# Designing a minibinder against a DUF2218 domain-containing protein

Target, a DUF2218 domain-containing protein: MLESVAVVPTDAAGRYAKQLLSHLGRKVPVEPVPGEPEPAGQLVFGYGVGVVRPTPAGLELRATAGDPEALARLQDVLARHLERFGARRELVVSWGPTSGDAEPVGPAQ

Starting minibinder: QPPDWTEEEAIDRAYNVFRYEYRLRRAGPAALPDPDEQEFYREELRELRRYIRQRGAEGRRLIRQARREARRAARQ

A model of the two together, with the target as the first chain:
């Protein structure tokens, strides 16, 4: 699995987490993050998983996917939505380096 | 269910709706966002209307503030 993390500095991380999970949760399943209280949550896409977690440093977004194209797609969806919610405050998502290993792609993919 | 927003959250959400409206107005139909973005702003507008309806005059004041801020931002 490939993984990338962004931490968006804001003093309203809890509010943005709720907004993001509520809106995208109409499109994909939302699950709790083990060991994390609300409003942390994870969005389960068919091509990857997005973790949304308030932290003291801001709002953490963690994208996990099996291949680089799926990872980029997930990063884009998470970033676009958060940046829309935070447009007045000019939030910008900056993704960290990708880590982990891509998963084998089958010939019939 | 009416939103339980702070005034700051309500201003943020109203601002976003008005920035979306100004984008459409300035750029015309060819710049319309995709259906998913349209659904997003439709939902935000619905929630904003509930908030304003519940708050009356305070809600109308908040709308004017958010509109002024979005207009200033659109000139940049």
């Amino acid at each position: 699995m490939l993984e990338s993390v962004a931490v968006v500095p804001t003093d309203a991380a809890g509010r943005y987490a709720k907004q993001l999970l509520s809106h995208l949760g109409r499109k994909v399943p939302v699950e709790p993050v083990p060991g994390e209280p609300e409003p942390a949550g994870q969005l389960v896409f068919g091509y990857g998983v997005g973790v949304v977690r308030p932290t003291p440093a801001g709002l953490e977004l963690r994208a996990t996917a099996g291949d680089p194209e799926a990872l980029a797609r997930l990063q884009d969806v998470l970033a676009r939505h958060l940046e829309r919610f935070g447009a007045r405050r000019e939030l910008v998502v900056s993704w960290g380096p990708t880590s982990g290993d891509a998963e084998p792609v089958g010939p019939a993919q | 269910q009416p939103p339980d927003w702070t005034e700051e959250e309500a201003i943020d959400r109203a601002y976003n709706v008005f920035r979306y409206e100004y984008r459409l107005r300035r750029a015309g139909p060819a710049a319309l966002p995709d259906p998913d973005e349209q659904e997003f702003y439709r939902e935000e507008l619905r929630e904003l209307r509930r908030y304003i309806r519940q708050r009356g005059a305070e809600g109308r004041r908040l709308i004017r503030q958010a509109r002024r801020e979005a207009r200033r931002a659109a000139r940049q």

Every structure and binding outcome here comes from computation, not measurement.

## D12Y

Problem: Is the binder's D12Y variant predicted to bind more tightly than the starting design?

Solution: No; predicted binding is far weaker. D12, in binder helix 1, forms salt bridges with target R15, R88 and R89, whereas the tyrosine variant cannot be placed reliably on the target. This arginine cluster probably needs a compact, negatively charged partner. The starting design remains the parent, the best design so far.

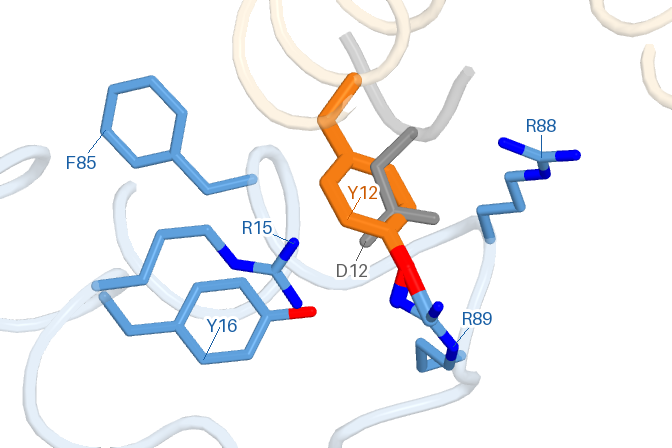
D12Y near target R15, R88 and R89, with the old side chain gray, the new one orange and target residues blue. Dashes in these pictures mark polar contacts in a single prediction; some don't hold up in repeat predictions, and the text doesn't count them.

## Y22D

Problem: Does Y22D disrupt the binder's modelled association with the target?

Solution: No, predicted association is promoted, and this variant becomes the parent. Neither residue at this helix 1 position keeps a target contact. Elsewhere, binder N16 gains a hydrogen bond to the target's R88 backbone, and binder D36 gains salt bridges with target R80 and R84. Binder Y15 leaves target A87, and binder E37 loses its bridge to target R84. The benefit seems indirect, perhaps from extra negative charge complementing an arginine-rich site.

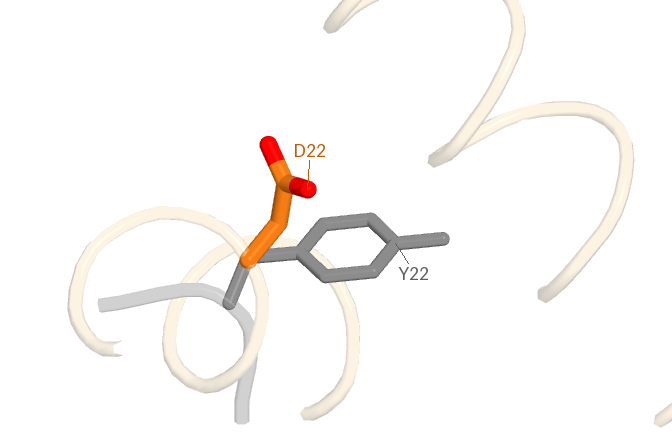
Y22D, with no target residue close enough to draw.

## E43S

Problem: Is E43S expected to enhance or reduce affinity?

Solution: It is expected to do neither, so the parent stays. In binder helix 2, E43 hydrogen-bonds to target H23, while serine bonds to target R26. Other contacts rearrange, including a new salt bridge from binder E39 to R26, so gains may offset losses.

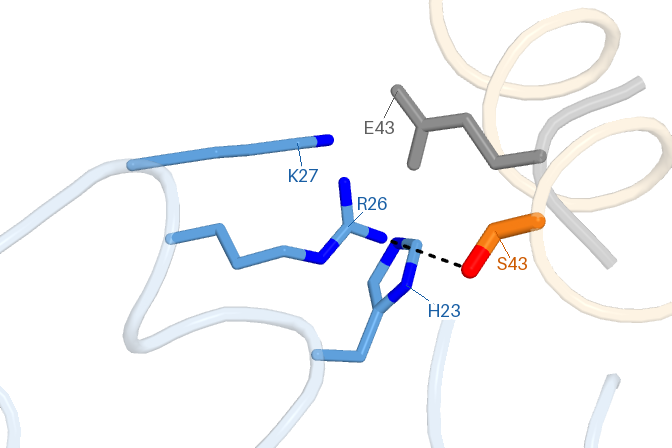
E43S near target H23, R26 and K27.

## D36E and Y41W

Problem: How does predicted binding shift, if at all, with D36E and Y41W?

Solution: It shifts upward, and both helix 2 replacements join Y22D in the parent. E36 keeps the salt bridges with target R80 and R84 and adds a hydrogen bond to H81. W41 rests against target R84, as the tyrosine does. Glutamate's reach or tryptophan's broader ring could help, but their contributions cannot be separated.

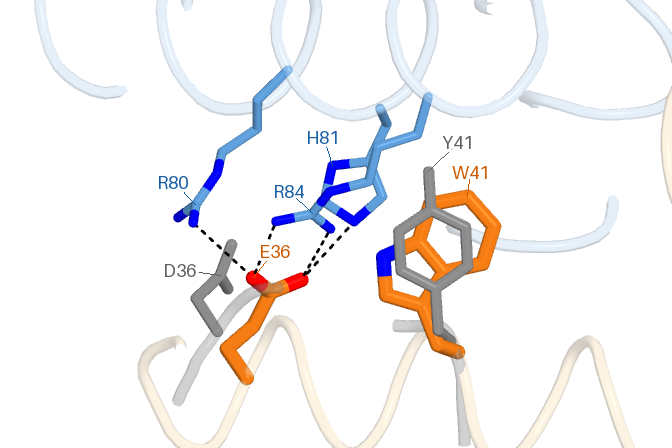
D36E and Y41W near target R80, H81 and R84.

## E9Q and E69Y

Problem: Is the variant with E9Q and E69Y predicted to bind more tightly than the parent?

Solution: No; predicted binding is much weaker. Binder position 9 lies against target R15 either way, while position 69, in helix 3, trades a salt bridge with target R88 for packing. Both replacements remove negative charge beside arginines, a plausible cost that cannot be assigned to either alone.

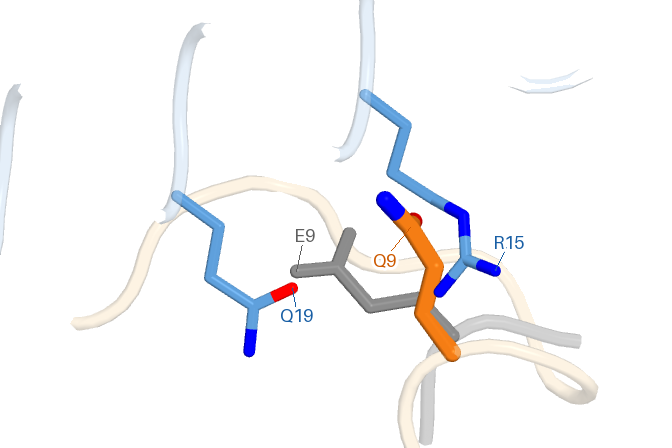
E9Q near target R15 and Q19.

## I11L and E44Q

Problem: Do I11L and E44Q disrupt the modelled association?

Solution: No, predicted association is essentially unaffected, and neither is kept. L11 packs against target R88, which isoleucine only grazes. In binder helix 2, E44 brushes target F85, and glutamine brushes H23 as well. The added contact brings no evident benefit.

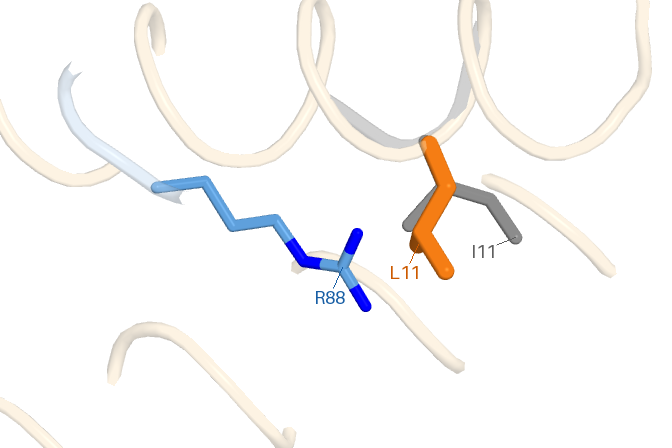
I11L near target R88.

## N16L and E36D

Problem: Are N16L and E36D together expected to enhance or reduce affinity?

Solution: They are expected to reduce it sharply. Binder N16 hydrogen-bonds to the backbone of target R84, F85 and R88; leucine's side chain cannot, and only packs against R84. D36 exchanges a salt bridge with target R80 for one with K27, and binder E37, F40 and W41 lose packing contacts. The missing backbone bonds are a likely cause, though neither replacement is isolated.

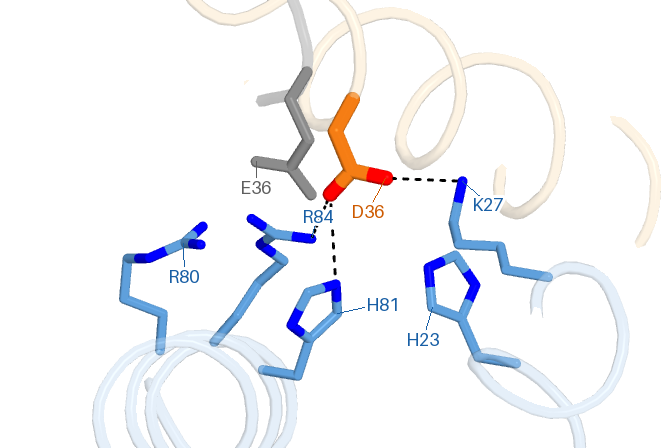
E36D near target K27, R80, H81 and R84.

## R42L

Problem: How does predicted binding shift, if at all, with R42L?

Solution: It doesn't shift appreciably, so the parent stands. Neither side chain at this helix 2 position engages the target steadily, which may explain the tolerance.

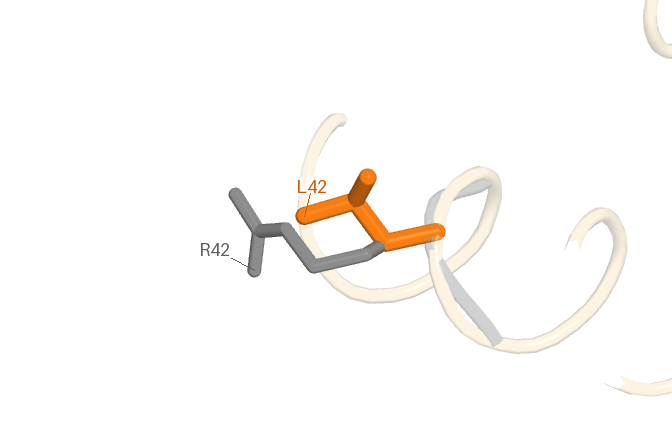
R42L, with no target residue close enough to draw.

## E44Q

Problem: Is the variant with E44Q alone predicted to bind more tightly than the parent?

Solution: No, predicted binding is essentially unchanged, and E44 stays. Glutamine again skims target H23 and F85, while binder E47 gains a salt bridge with target R26. The charge at position 44 appears dispensable, and the earlier pairing suggests that I11L also matters little.

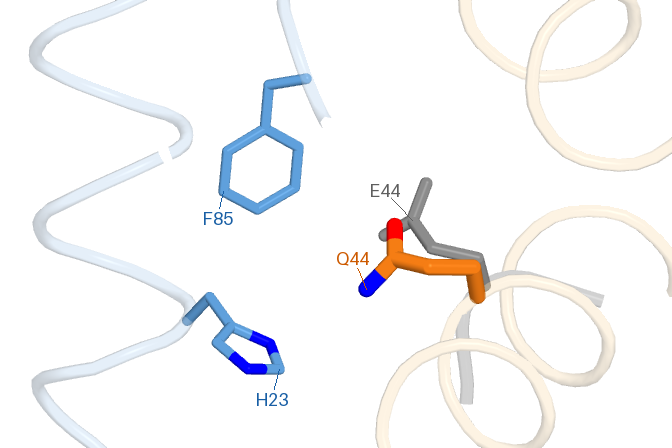
E44Q near target H23 and F85.

## A27F and G59A

Problem: Do A27F and G59A disrupt the modelled association?

Solution: No, predicted association is about the same, and neither is carried forward. These positions, in binder helices 1 and 3, lack lasting target contacts before and after, so the added bulk probably contributes nothing to the interface.

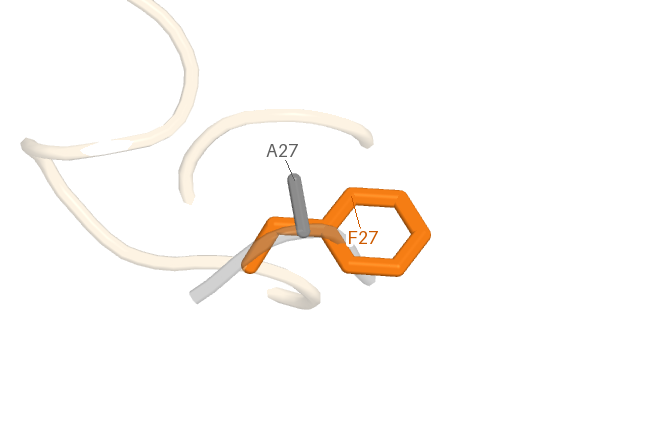
A27F, with no target residue close enough to draw.

## E44M

Problem: Is E44M expected to enhance or reduce affinity?

Solution: It is expected to reduce it. Methionine packs against target F85, which glutamate hardly reaches, and salt bridges appear elsewhere. These gains do not explain the decline. Since glutamine is tolerated, the position may prefer a polar side chain.

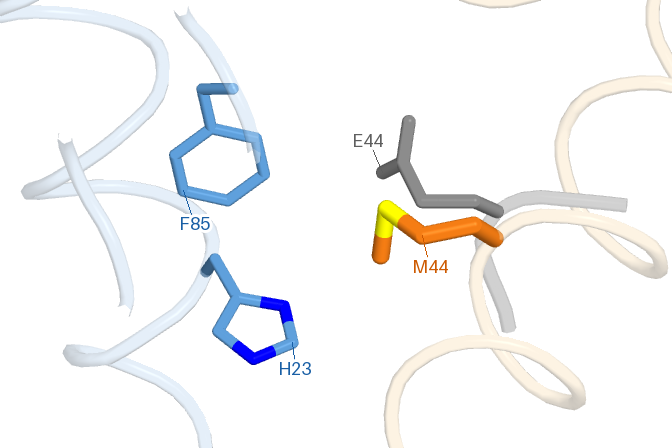
E44M near target H23 and F85.

## E44Q and R71E

Problem: How does predicted binding shift, if at all, with E44Q and R71E?

Solution: It stays about level, leaving the parent in place. Q44 lightly touches target H23 and F85, and position 71, in binder helix 3, holds no target contact with either charge. Binder D12 loses its salt bridge with target R89, while binder E8 and E47 gain bridges with target R88 and R26, respectively, perhaps compensating.

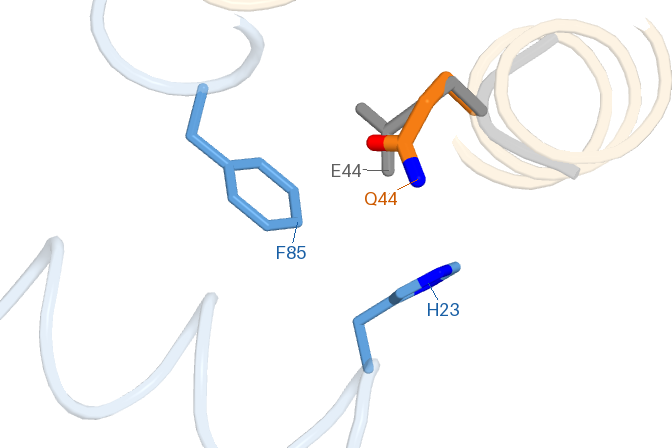
E44Q beside target H23 and F85.

## E9D

Problem: Is the E9D variant predicted to bind more tightly than the parent?

Solution: No; predicted binding is far weaker. Aspartate keeps glutamate's packing against target R15 and even adds a salt bridge to it, so the contacts do not account for the loss. With charge preserved, side-chain length or aspartate's poorer fit within a helix may be responsible.

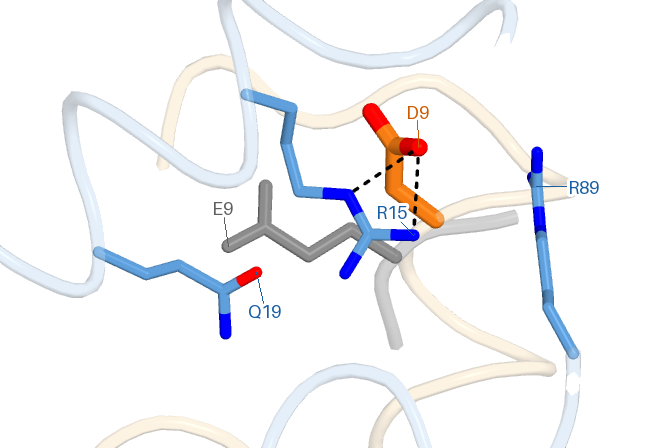
E9D near target R15, Q19 and R89.

## D12Y and D34Y

Problem: Do D12Y and D34Y disrupt the modelled association?

Solution: Yes, predicted association is severely disrupted, and no dependable bound arrangement emerges. Binder D34 sits in a loop without steady target contact, whereas D12 pairs with target R15, R88 and R89. D12Y alone is similarly damaging in the starting design, so it probably suffices here.

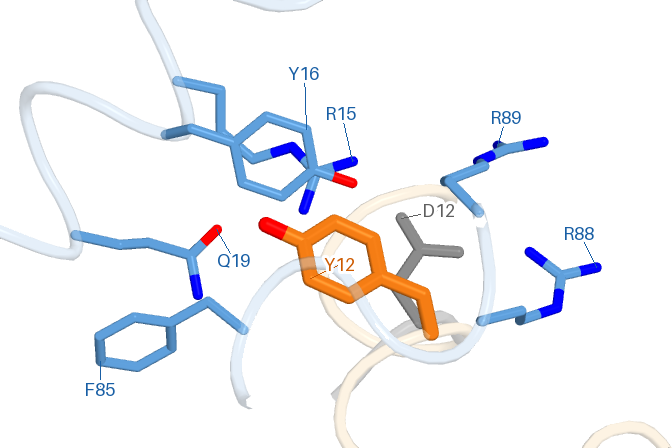
D12Y, overlaid on the parent's pose, near target R15, R88 and R89.

## E44Q and E58Q

Problem: Are E44Q and E58Q together expected to enhance or reduce affinity?

Solution: They are expected to do neither, and the parent is retained. Q44 makes only glancing contact with target H23 and F85, and position 58, in binder helix 3, has no regular target partner either way. Neutralizing these peripheral acids appears to cost little.

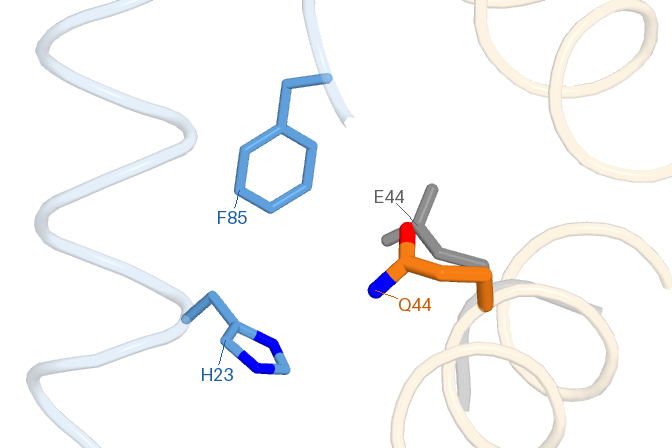
E44Q with target H23 and F85.

## D12Y and N16L

Problem: How does predicted binding shift, if at all, with D12Y and N16L?

Solution: It shifts steeply downward, and the binder's placement becomes uncertain. Binder helix 1 gives up both the carboxylate that meets the target's arginines and the amide that bonds to its backbone. Because D12Y is so damaging alone, the share due to N16L is unknown.

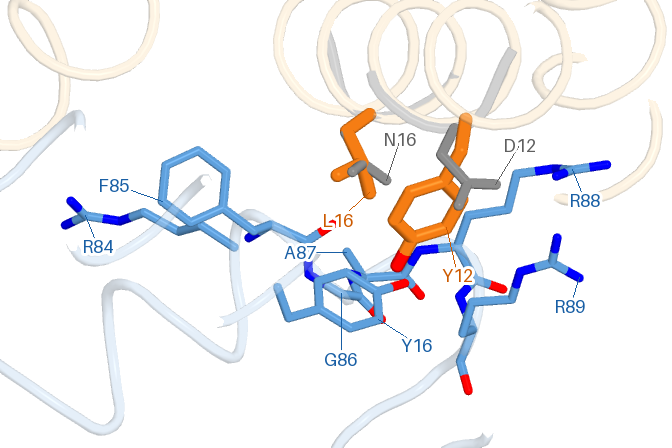
D12Y and N16L, overlaid on the parent's pose, near target R84, F85, R88 and R89.

## E44I

Problem: Is the E44I variant predicted to bind more tightly than the parent?

Solution: No; predicted binding is much weaker. Like methionine, isoleucine turns a faint contact with target F85 into packing. Binder D12 loses its bridge to target R89, but that also happens without penalty with E44Q and R71E. A preference for polarity fits all the variants at position 44, and isoleucine's branching near the backbone may add strain.

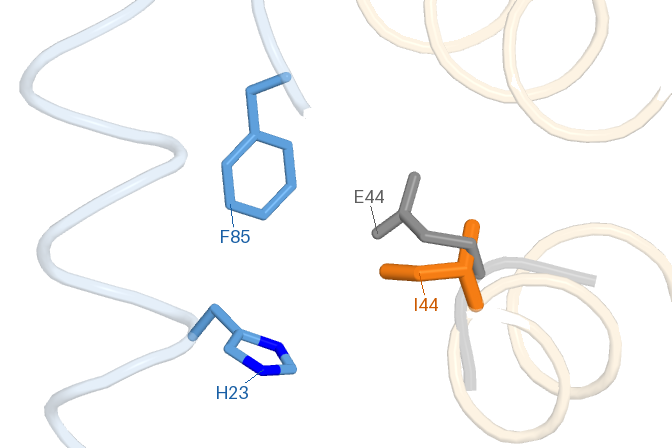
E44I near target H23 and F85.

## The final design

The best design carries Y22D, D36E and Y41W: QPPDWTEEEAIDRAYNVFRYEDRLRRAGPAALPDPEEQEFWREELRELRRYIRQRGAEGRRLIRQARREARRAARQ

It is predicted to bind far better than the starting design, with a confidently modelled interface.

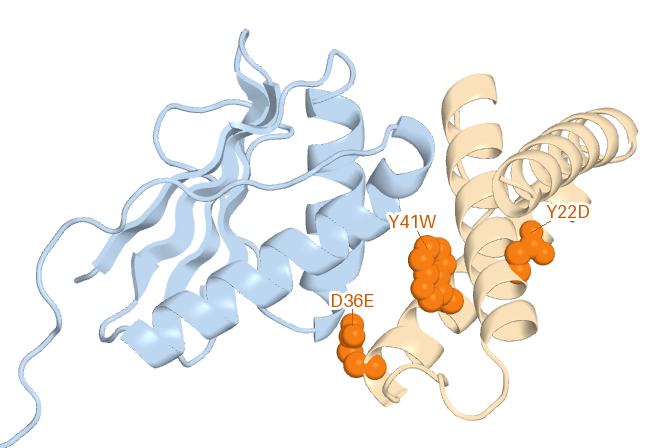
The final complex, with the target pale blue, the binder pale orange and the side chains changed by Y22D, D36E and Y41W as orange spheres.

## What this target wants

The predictions favor well-placed acids facing the target's helical, arginine-rich surface. Binder D12 appears central, pairing with target R15, R88 and R89. Around it, binder E8 bridges to target R89, E69 bridges to target R88, and E9 lies against target R15. The binder's N16 amide bonds to the target backbone, while its Y15 ring packs against target R88.

In binder helix 2, the favored design has E36 meeting target R80, H81 and R84, and E43 meeting target R26. The binder's aromatic F40 rests against target H23, H81, R84 and F85, with binder E37 and W41 also against R84. Away from the interface, aspartate is favored at binder position 22, though added negative charge does not help everywhere.

The predictions disfavor tyrosine at binder position 12, aspartate at 9, and methionine or isoleucine at 44, where glutamate and glutamine both serve. They also disfavor the pairs E9Q with E69Y and N16L with E36D. An extra contact alone is no assurance of better predicted binding.